# An antibody Fv against the sheet face and tail of a MoaD/ThiS family protein

A phenylalanine just short of the C-terminal glycine pair is the landmark of this site on a MoaD/ThiS family protein from Bacteroidota. Beside that tail lie several strands bearing hydrophobic side chains, bordered by loops and the start of a helix.

Target sequence: MTITVLMFGRIAELTGAQRQTLHDIPDTNRLQQHVTQMYPDMANLTYSIAVNTVMIRENTALTDGDTIALMPPFSGG

Starting Fv: VH: QVQLQQPGAEVVKPGASVRLSCKASGYDFTMYFMNWVKQRPGQGLEWIGNILPAVSLINHNEKFKSKATLTADTSSSTAYMQLSSLTSDDSAVYYCARLDMDEDALDYWGQGTTLTVSS VL: DVQMTQSPASLSVSVGETVTITCRASENINGTLAWYQQKQGKSPQLLVYAASNLAAGVPSRFSGSGSGTQYSLKINSLQSEDFGSYYCQHADQQSLTFGSGTKLEIK

Here is the predicted structure of the unmutated complex.
Amino acid sequence: MTITVLMFGRIAELTGAQRQTLHDIPDTNRLQQHVTQMYPDMANLTYSIAVNTVMIRENTALTDGDTIALMPPFSGG
Amino acid sequence: QVQLQQPGAEVVKPGASVRLSCKASGYDFTMYFMNWVKQRPGQGLEWIGNILPAVSLINHNEKFKSKATLTADTSSSTAYMQLSSLTSDDSAVYYCARLDMDEDALDYWGQGTTLTVSS
Amino acid sequence: DVQMTQSPASLSVSVGETVTITCRASENINGTLAWYQQKQGKSPQLLVYAASNLAAGVPSRFSGSGSGTQYSLKINSLQSEDFGSYYCQHADQQSLTFGSGTKLEIK
């Protein structure tokens, strides 16, 4: 099970990548844990998540071929 | 250099539809929200909506949700806005503008397309 | 949902004067405010982002300030090329709102 993660704005600067392919991440809570483990500074950053075309606000299951967008916080720049 | 190219003018009849274009160059088109802004003669700026082409994420001003359809063609780096059921109220200049997500601001603007709805 | 109240609607001033334009948000926008200049017949151009940061190439006679719900654009020693319309703007990831604009005219 493979997903594509797109990282925008200052997230891309912090992680050093605009795009990352991840394997065997079953939901968005696990995605956030994985991202924080790889990039500890992400733990201090509030960001928004979209799965495919939809902004999500709760833990969301992921399936093979999903595209996830990690976007910077919208307030206070 | 970032550029947003728009046709200068469009003339259409009432009741028709029109598709306005915004061709981007000089940056990764898929990774920025493209915004559409309406300005009637002598009036202020009205935000219509935007699209993030990488994931086809679309947001609308509720006022325009049934009027405007936003799409993007990543192979040509072109954003499109289709306006339906045109009336004289739709006669305006329409701008495309790129949003920088870190600045939360429209840092580059197209020249605008002047749409005239005329019989 | 954030509403932007911009004042004044118009202002007649002479070259060399100092001008202040204000923008009030209906709720705390935490400095997420931009200012644009639009000269007649031209596209808007970004002047200030994040309340106080000058965009590239903007003259130092422009300055932005404010926090919370109250924001200002100040133009010191106004030049002839500064006449036109000015707009504030707030954005979040789902919406974008402009102020109603301020027309700056030569006296």

All structures were computed, and each mutation's effect was inferred from the predicted complex rather than measured. Residues are numbered sequentially along each chain, not by an antibody scheme. Each mutant was compared with the parent sequence, meaning the best design up to that point.

## The heavy-chain loops at target Arg10 and Met55

The binder bearing heavy-chain Asp102Ser was predicted to engage the target far less tightly than the parent sequence did. In CDR-H3, the aspartate had rested against target Gly9 and Arg10, hydrogen bonding to the arginine's backbone and pairing with its charge. Serine only grazed Gly9, and heavy-chain Met101 lost target Pro72. The shorter side chain probably could not reach the start of the helix, and aspartate was kept.

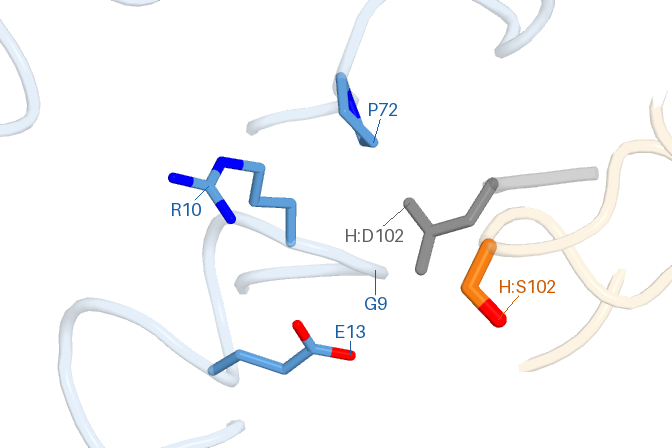
Heavy-chain Asp102Ser is shown with the old side chain in gray, the new one in orange, and target Gly9, Arg10, Glu13 and Pro72 in blue. The close-ups each come from a single predicted structure, whose polar contacts are dashed; the text goes by what most predictions agree on, which may be fewer bonds.

Relative to the parent sequence, heavy-chain Leu57Met made the predicted interaction stronger. Leucine in CDR-H2 had touched target Met55 and Met71, whereas methionine kept only Met55. An unbranched, flexible side chain may have fitted more easily, but the contacts did not explain the gain. The mutation was carried forward.

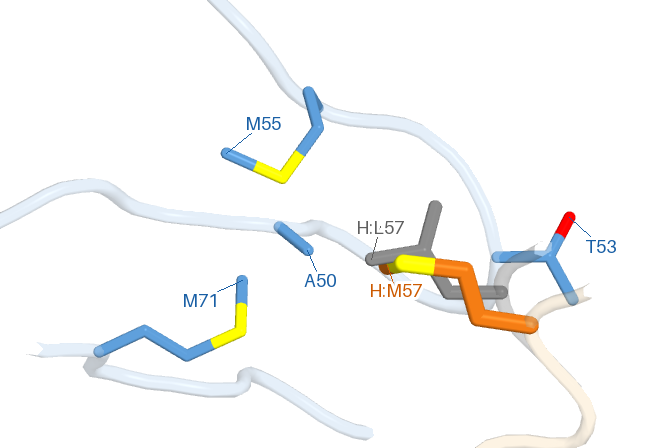
Heavy-chain Leu57Met is shown with target Ala50, Thr53, Met55 and Met71.

The effect of heavy-chain Ser56Gly on modelled binding was favorable. This CDR-H2 position only brushed target Thr53 before and after, but neighboring heavy-chain Val55 now leaned on target Phe8. Glycine's backbone freedom may have let the loop settle against the sheet. This mutant became the parent sequence.

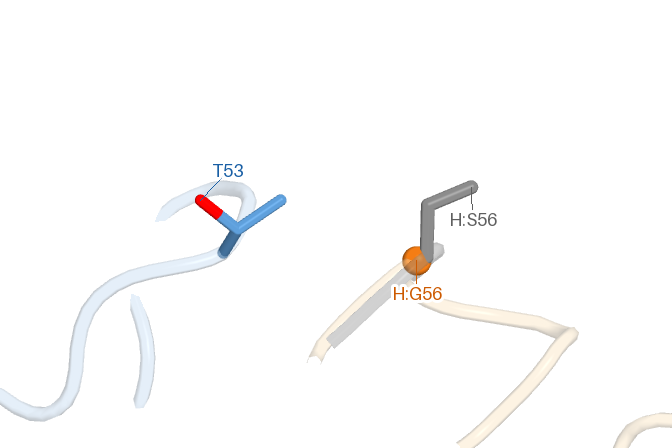
Heavy-chain Ser56Gly is shown beside target Thr53.

## CDR-L3 between the sheet and the tail

The mutant bearing heavy-chain Asp104Gly and light-chain Gln93Tyr/Gln94Glu was predicted to engage the target more tightly than the parent sequence did. In CDR-L3, Tyr93 kept glutamine's hydrogen bond to the target Pro72 backbone and its contacts with Met55 and Phe74. It gave up a hydrogen bond to target Ser48 but added packing against Ser48, Met71 and Pro72, as suits a broad ring with a polar tip. Light-chain Glu94 lay against target Met55 and formed a salt bridge with Arg57.

Heavy-chain Gly104 largely let go of target Phe74, which light-chain Ala91 picked up, and heavy-chain Asp102 lost its salt bridge and a backbone hydrogen bond to target Arg10. All three mutations were carried forward, though their separate contributions were unknown.

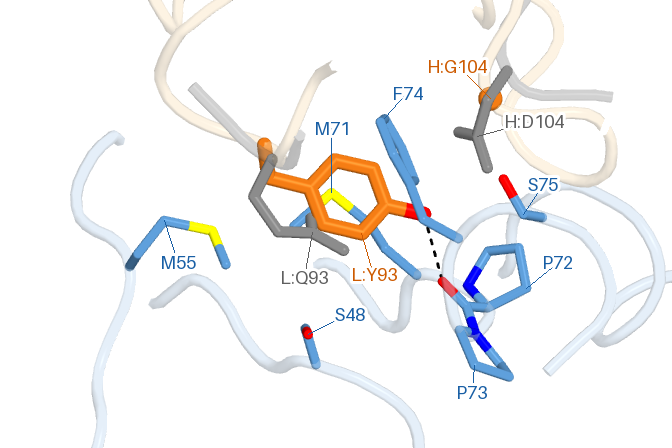
Light-chain Gln93Tyr and heavy-chain Asp104Gly are shown with target Ser48, Met55, Met71, Pro72 and Phe74.

Relative to the parent sequence, light-chain Glu94Pro made the computed interaction weaker. Proline lost both target Met55 and Arg57, and adjacent light-chain Tyr93 lost its hydrogen bond to target Pro72, suggesting that the rigid residue disturbed the loop. Heavy-chain Asp102 regained its salt bridge, but the mutant was set aside.

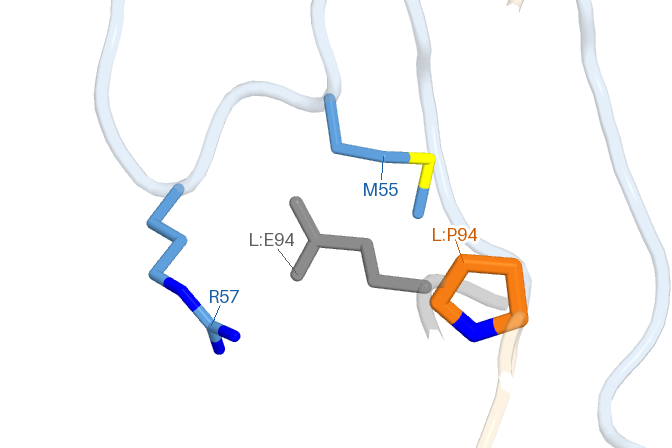
Light-chain Glu94Pro is shown with target Met55 and Arg57.

The effect of light-chain Gly31Ile/Asp92Pro/Tyr93Trp on predicted binding was severely detrimental. Light-chain positions 31 and 92 stayed at the fringe of the interface. Tryptophan retained target Met55 and Met71 but lost Ser48, Phe74 and Pro72, hydrogen bond included. Other contacts with the tail also fell away, and heavy-chain Asp102 came near the like charge of target Glu13. Either the larger ring or the proline could have displaced CDR-L3, and none of the three mutations was kept.

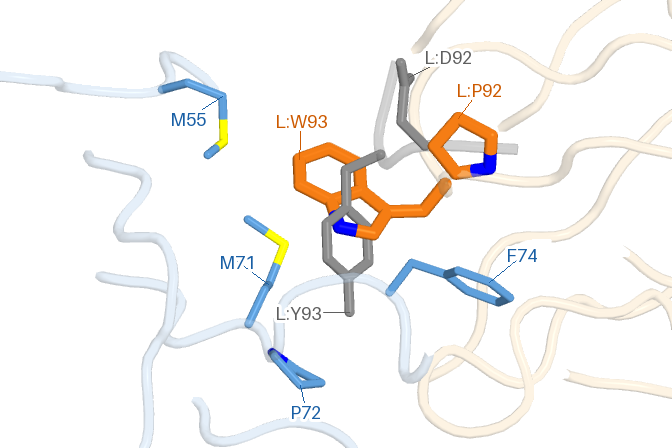
Light-chain Tyr93Trp/Asp92Pro is shown with target Met55, Met71, Pro72 and Phe74, the old binder superimposed on the new pose.

## The hydrophobic surface from target Phe8 to Phe74

The binder bearing heavy-chain Leu52Met/Leu99Phe and light-chain Glu94Arg was predicted to hold the target far less tightly than the parent sequence did. Heavy-chain Met52 still met target Phe8, while heavy-chain Phe99 lost leucine's contact with target Phe74. Light-chain Arg94 forfeited the salt bridge and scarcely reached target Met55, and light-chain Tyr93 lost target Ser48 and its bond to Pro72. Repulsion from target Arg57 was a plausible cause, though not isolated. The parent sequence stood.

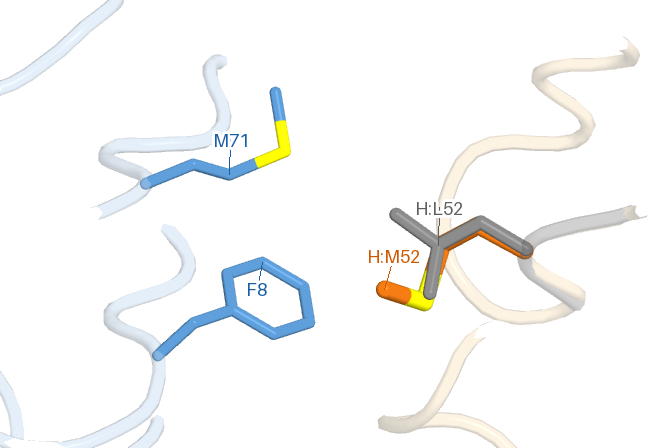
Heavy-chain Leu52Met is shown with target Phe8 and Met71.

Relative to the parent sequence, heavy-chain Val55Gln with light-chain Ala91Leu/Tyr93Leu made the modelled interaction much weaker. The glutamine left target Phe8 for Thr53 and a hydrogen bond to the Ala50 backbone. Light-chain Leu91 touched target Phe74 as alanine had. Light-chain Leu93 kept target Ser48, Met55 and Phe74 but lost Met71 and Pro72, having neither tyrosine's reach nor its hydroxyl. That loss may have contributed, and the mutant was dropped.

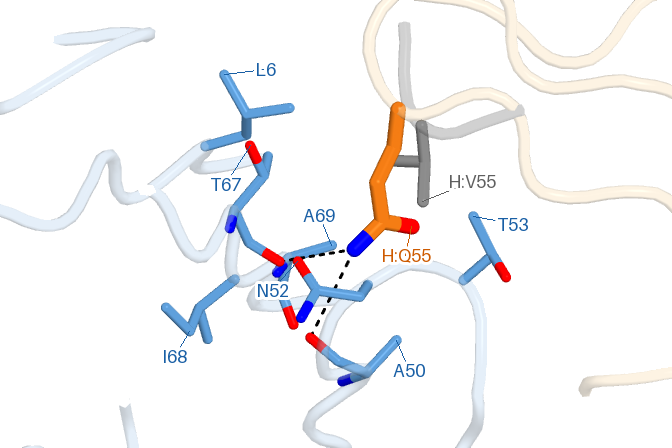
Heavy-chain Val55Gln is shown with target Leu6, Ala50, Asn52, Thr53 and Ala69.

## The helix edge and the flanks of the tail

The effect of heavy-chain Asp102His/Gly104Ala with light-chain Leu33Trp on computed binding was strongly detrimental. Histidine preserved the contact with target Gly9 and the bond to the Arg10 backbone, but no longer packed against Arg10. Alanine gained target Phe74, while the CDR-L1 tryptophan lost leucine's faint touch on target Ser75. Contacts with target Phe8, Gln18 and Ser75 thinned elsewhere, perhaps because added bulk shifted the loops. Nothing was carried forward.

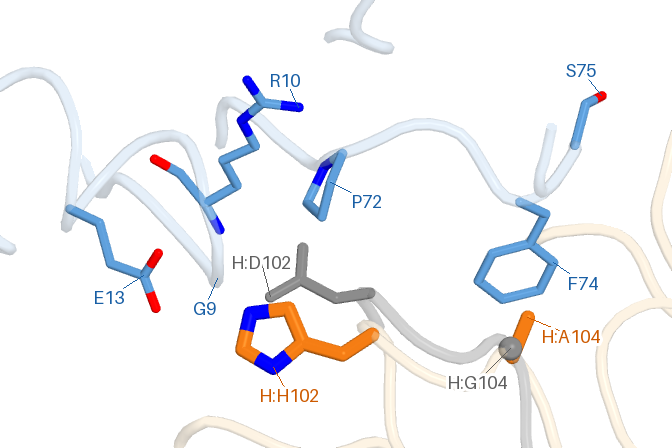
Heavy-chain Asp102His/Gly104Ala is shown with target Gly9, Arg10, Glu13, Phe74 and Ser75.

The mutant bearing light-chain Asp92Ile was predicted to engage the target about as tightly as the parent sequence did. Both side chains merely skimmed target Phe74, which probably explained why exchanging a charge for a hydrocarbon mattered little. Heavy-chain Phe33 gained target Met71, while contacts with target Phe8 and Ser75 were lost. Aspartate stayed.

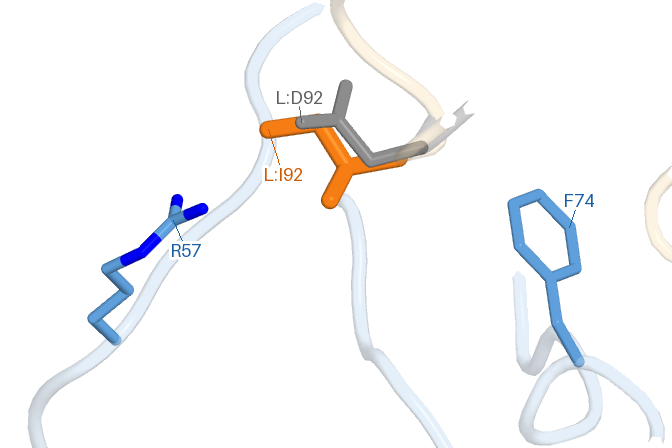
Light-chain Asp92Ile is shown with target Arg57 and Phe74.

Relative to the parent sequence, heavy-chain Asp102Trp made the predicted interaction far weaker. Tryptophan lay against target Arg10 but lost Gly9 and the hydrogen bond to the Arg10 backbone, and heavy-chain Met101 traded target Pro72 for Phe74. A large ring apparently could not replace a compact hydrogen-bond acceptor here, and it was not kept.

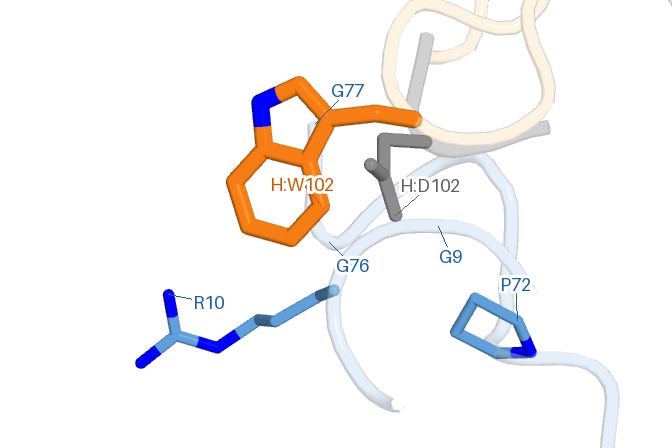
Heavy-chain Asp102Trp is shown with target Gly9, Arg10, Pro72, Gly76 and Gly77.

The effect of heavy-chain Met101Leu/Gly104Ser with light-chain Gly31Arg on modelled binding was detrimental. Leucine kept methionine's contacts with target Phe8, Met71 and Pro72 and added Phe74. The serine also reached target Phe74, and the arginine reached Gly76. Polar contacts with target Arg10 and Ser48 returned, although heavy-chain Val55 left target Phe8. These changes, mostly gains, did not account for the result. The parent sequence was retained.

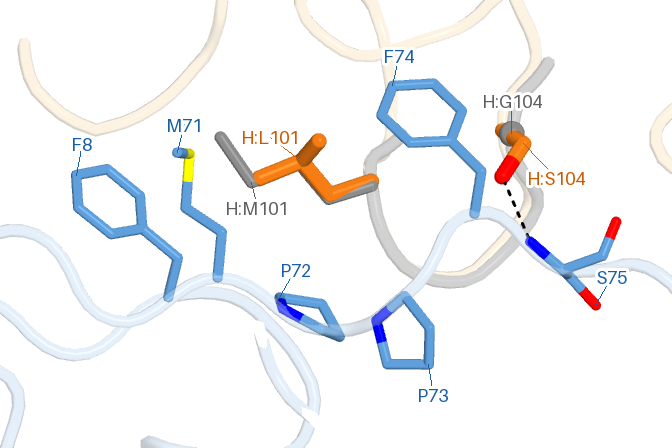
Heavy-chain Met101Leu/Gly104Ser is shown with target Phe8, Met71, Pro72 and Phe74.

The binder bearing heavy-chain Leu52Ile/Asp102Gly/Gly104Pro was predicted to engage the target much less tightly than the parent sequence did. Isoleucine stayed on target Phe8 and proline gained Phe74, but glycine made no lasting contact with the target. Heavy-chain Met101 also lost target Met71 and Pro72. Removing the aspartate while constraining the nearby backbone may have reshaped CDR-H3, and the mutant was discarded.

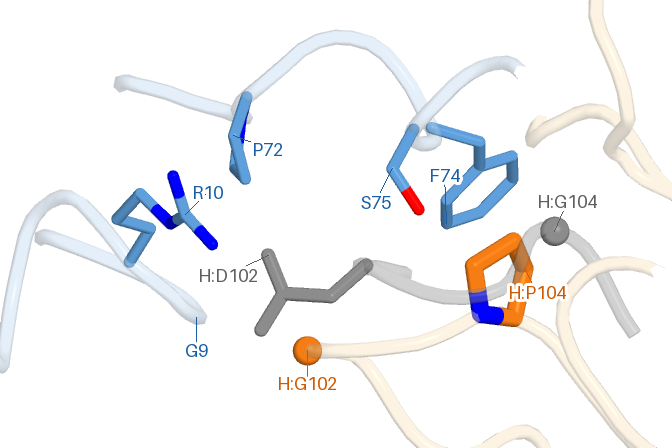
Heavy-chain Asp102Gly/Gly104Pro is shown with target Gly9, Arg10, Pro72, Phe74 and Ser75.

## The rim at target Arg57, Asn52 and Glu13

Relative to the parent sequence, heavy-chain Gly56Lys with light-chain Ala91Gly/Glu94Leu made the computed interaction neither clearly stronger nor weaker. Lysine only brushed target Thr53, as its predecessor had, and light-chain Gly91 drew back from target Phe74. Light-chain Leu94 kept target Met55 without the salt bridge to Arg57. That bridge therefore seemed dispensable when the packing survived, unless the other mutations compensated. The parent sequence remained unchanged.

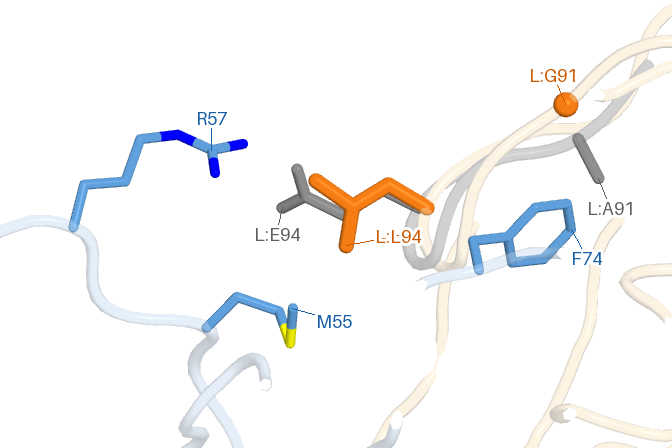
Light-chain Glu94Leu/Ala91Gly is shown with target Met55, Arg57 and Phe74.

The effect of heavy-chain Val55Ile/Leu99Phe/Gly104Met on predicted binding was favorable. Isoleucine exchanged valine's contact with target Phe8 for Asn52 and Ala69, while heavy-chain Phe33 and Met57 gained target Met71 and Thr53, respectively. The new methionine settled against target Phe74, as did light-chain Asp92, whereas heavy-chain Phe99 and light-chain Thr32 and Ala91 no longer packed there. Larger hydrophobic side chains may have covered the sheet and tail better, but no single mutation could be credited. All three were carried forward.

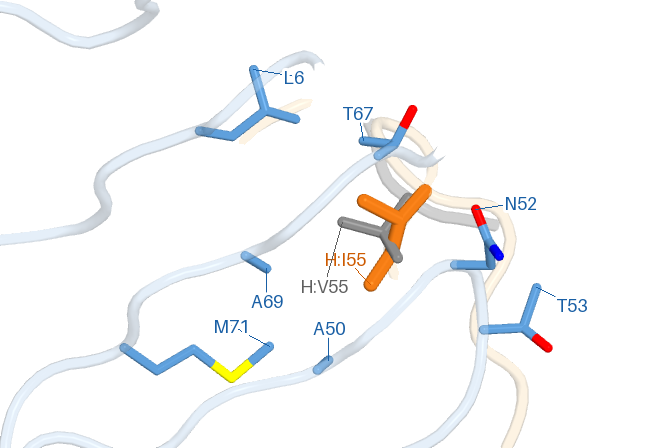
Heavy-chain Val55Ile is shown with target Leu6, Ala50, Asn52, Thr53, Ala69 and Met71.

The mutant bearing heavy-chain Asp102Asn was predicted to engage the target about as tightly as the parent sequence did. Asparagine kept target Gly9, Arg10 and the bond to the Arg10 backbone, and added a hydrogen bond to Glu13, while heavy-chain Phe33 lost target Met71. Shape and hydrogen bonding thus appeared to matter more here than charge. Aspartate was retained.

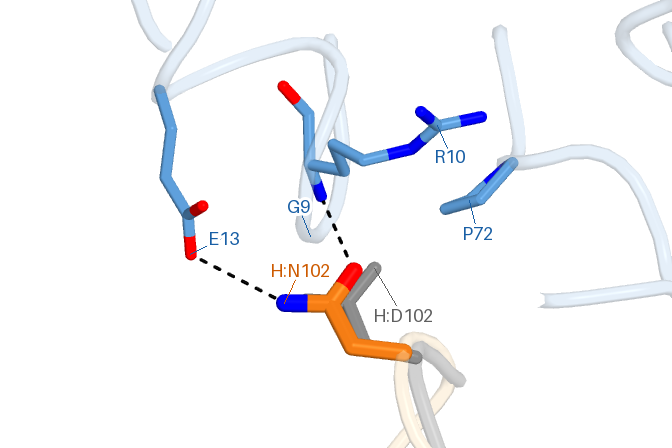
Heavy-chain Asp102Asn is shown with target Gly9, Arg10, Glu13 and Pro72.

## The whole interface

The best design combined heavy-chain Val55Ile/Ser56Gly/Leu57Met/Leu99Phe/Asp104Met with light-chain Gln93Tyr/Gln94Glu. Its predicted binding was far better than that of the starting Fv, and its interface was modelled with confidence.

Final Fv: VH: QVQLQQPGAEVVKPGASVRLSCKASGYDFTMYFMNWVKQRPGQGLEWIGNILPAIGMINHNEKFKSKATLTADTSSSTAYMQLSSLTSDDSAVYYCARFDMDEMALDYWGQGTTLTVSS VL: DVQMTQSPASLSVSVGETVTITCRASENINGTLAWYQQKQGKSPQLLVYAASNLAAGVPSRFSGSGSGTQYSLKINSLQSEDFGSYYCQHADYESLTFGSGTKLEIK

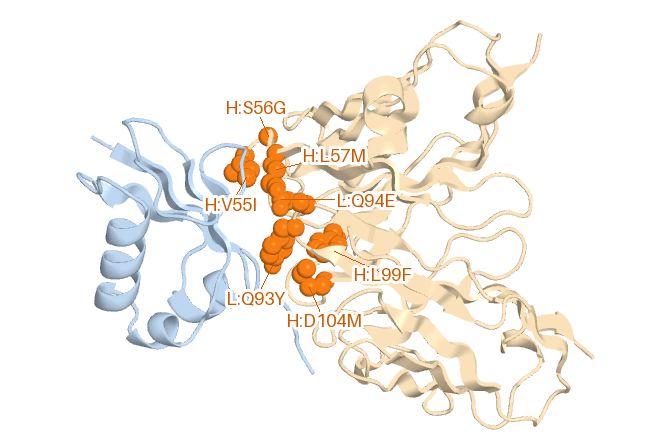
The final complex is shown with the target in pale blue, the binder in pale orange, and side chains that differ from the start as orange spheres.

The predictions favored hydrophobic cover of the sheet and tail, together with hydrogen bonds to the target backbone at Arg10 and Pro72. At Arg10, they favored aspartate or asparagine in heavy-chain position 102, where serine and tryptophan were each very costly alone. At Pro72, they favored light-chain Tyr93, whose ring also spanned target Ser48, Met55, Met71 and Phe74. Every mutant that lost this tyrosine's hydrogen bond fared worse, although other contacts always changed too.

Across the sheet, the favored design placed heavy-chain Met31, Leu52 and Met101 on target Phe8, heavy-chain Ile55 on target Asn52 and Ala69, and heavy-chain Met57 on target Thr53 and Met55, with a glycine between those last two binder residues. Heavy-chain Met104 covered target Phe74. Light-chain position 94 did best with a side chain that lay against target Met55, either glutamate or, in one combination, leucine. The predictions argued against proline at that position and, less certainly because they came with other mutations, against arginine there, tryptophan or leucine at light-chain position 93, and histidine or glycine at heavy-chain position 102.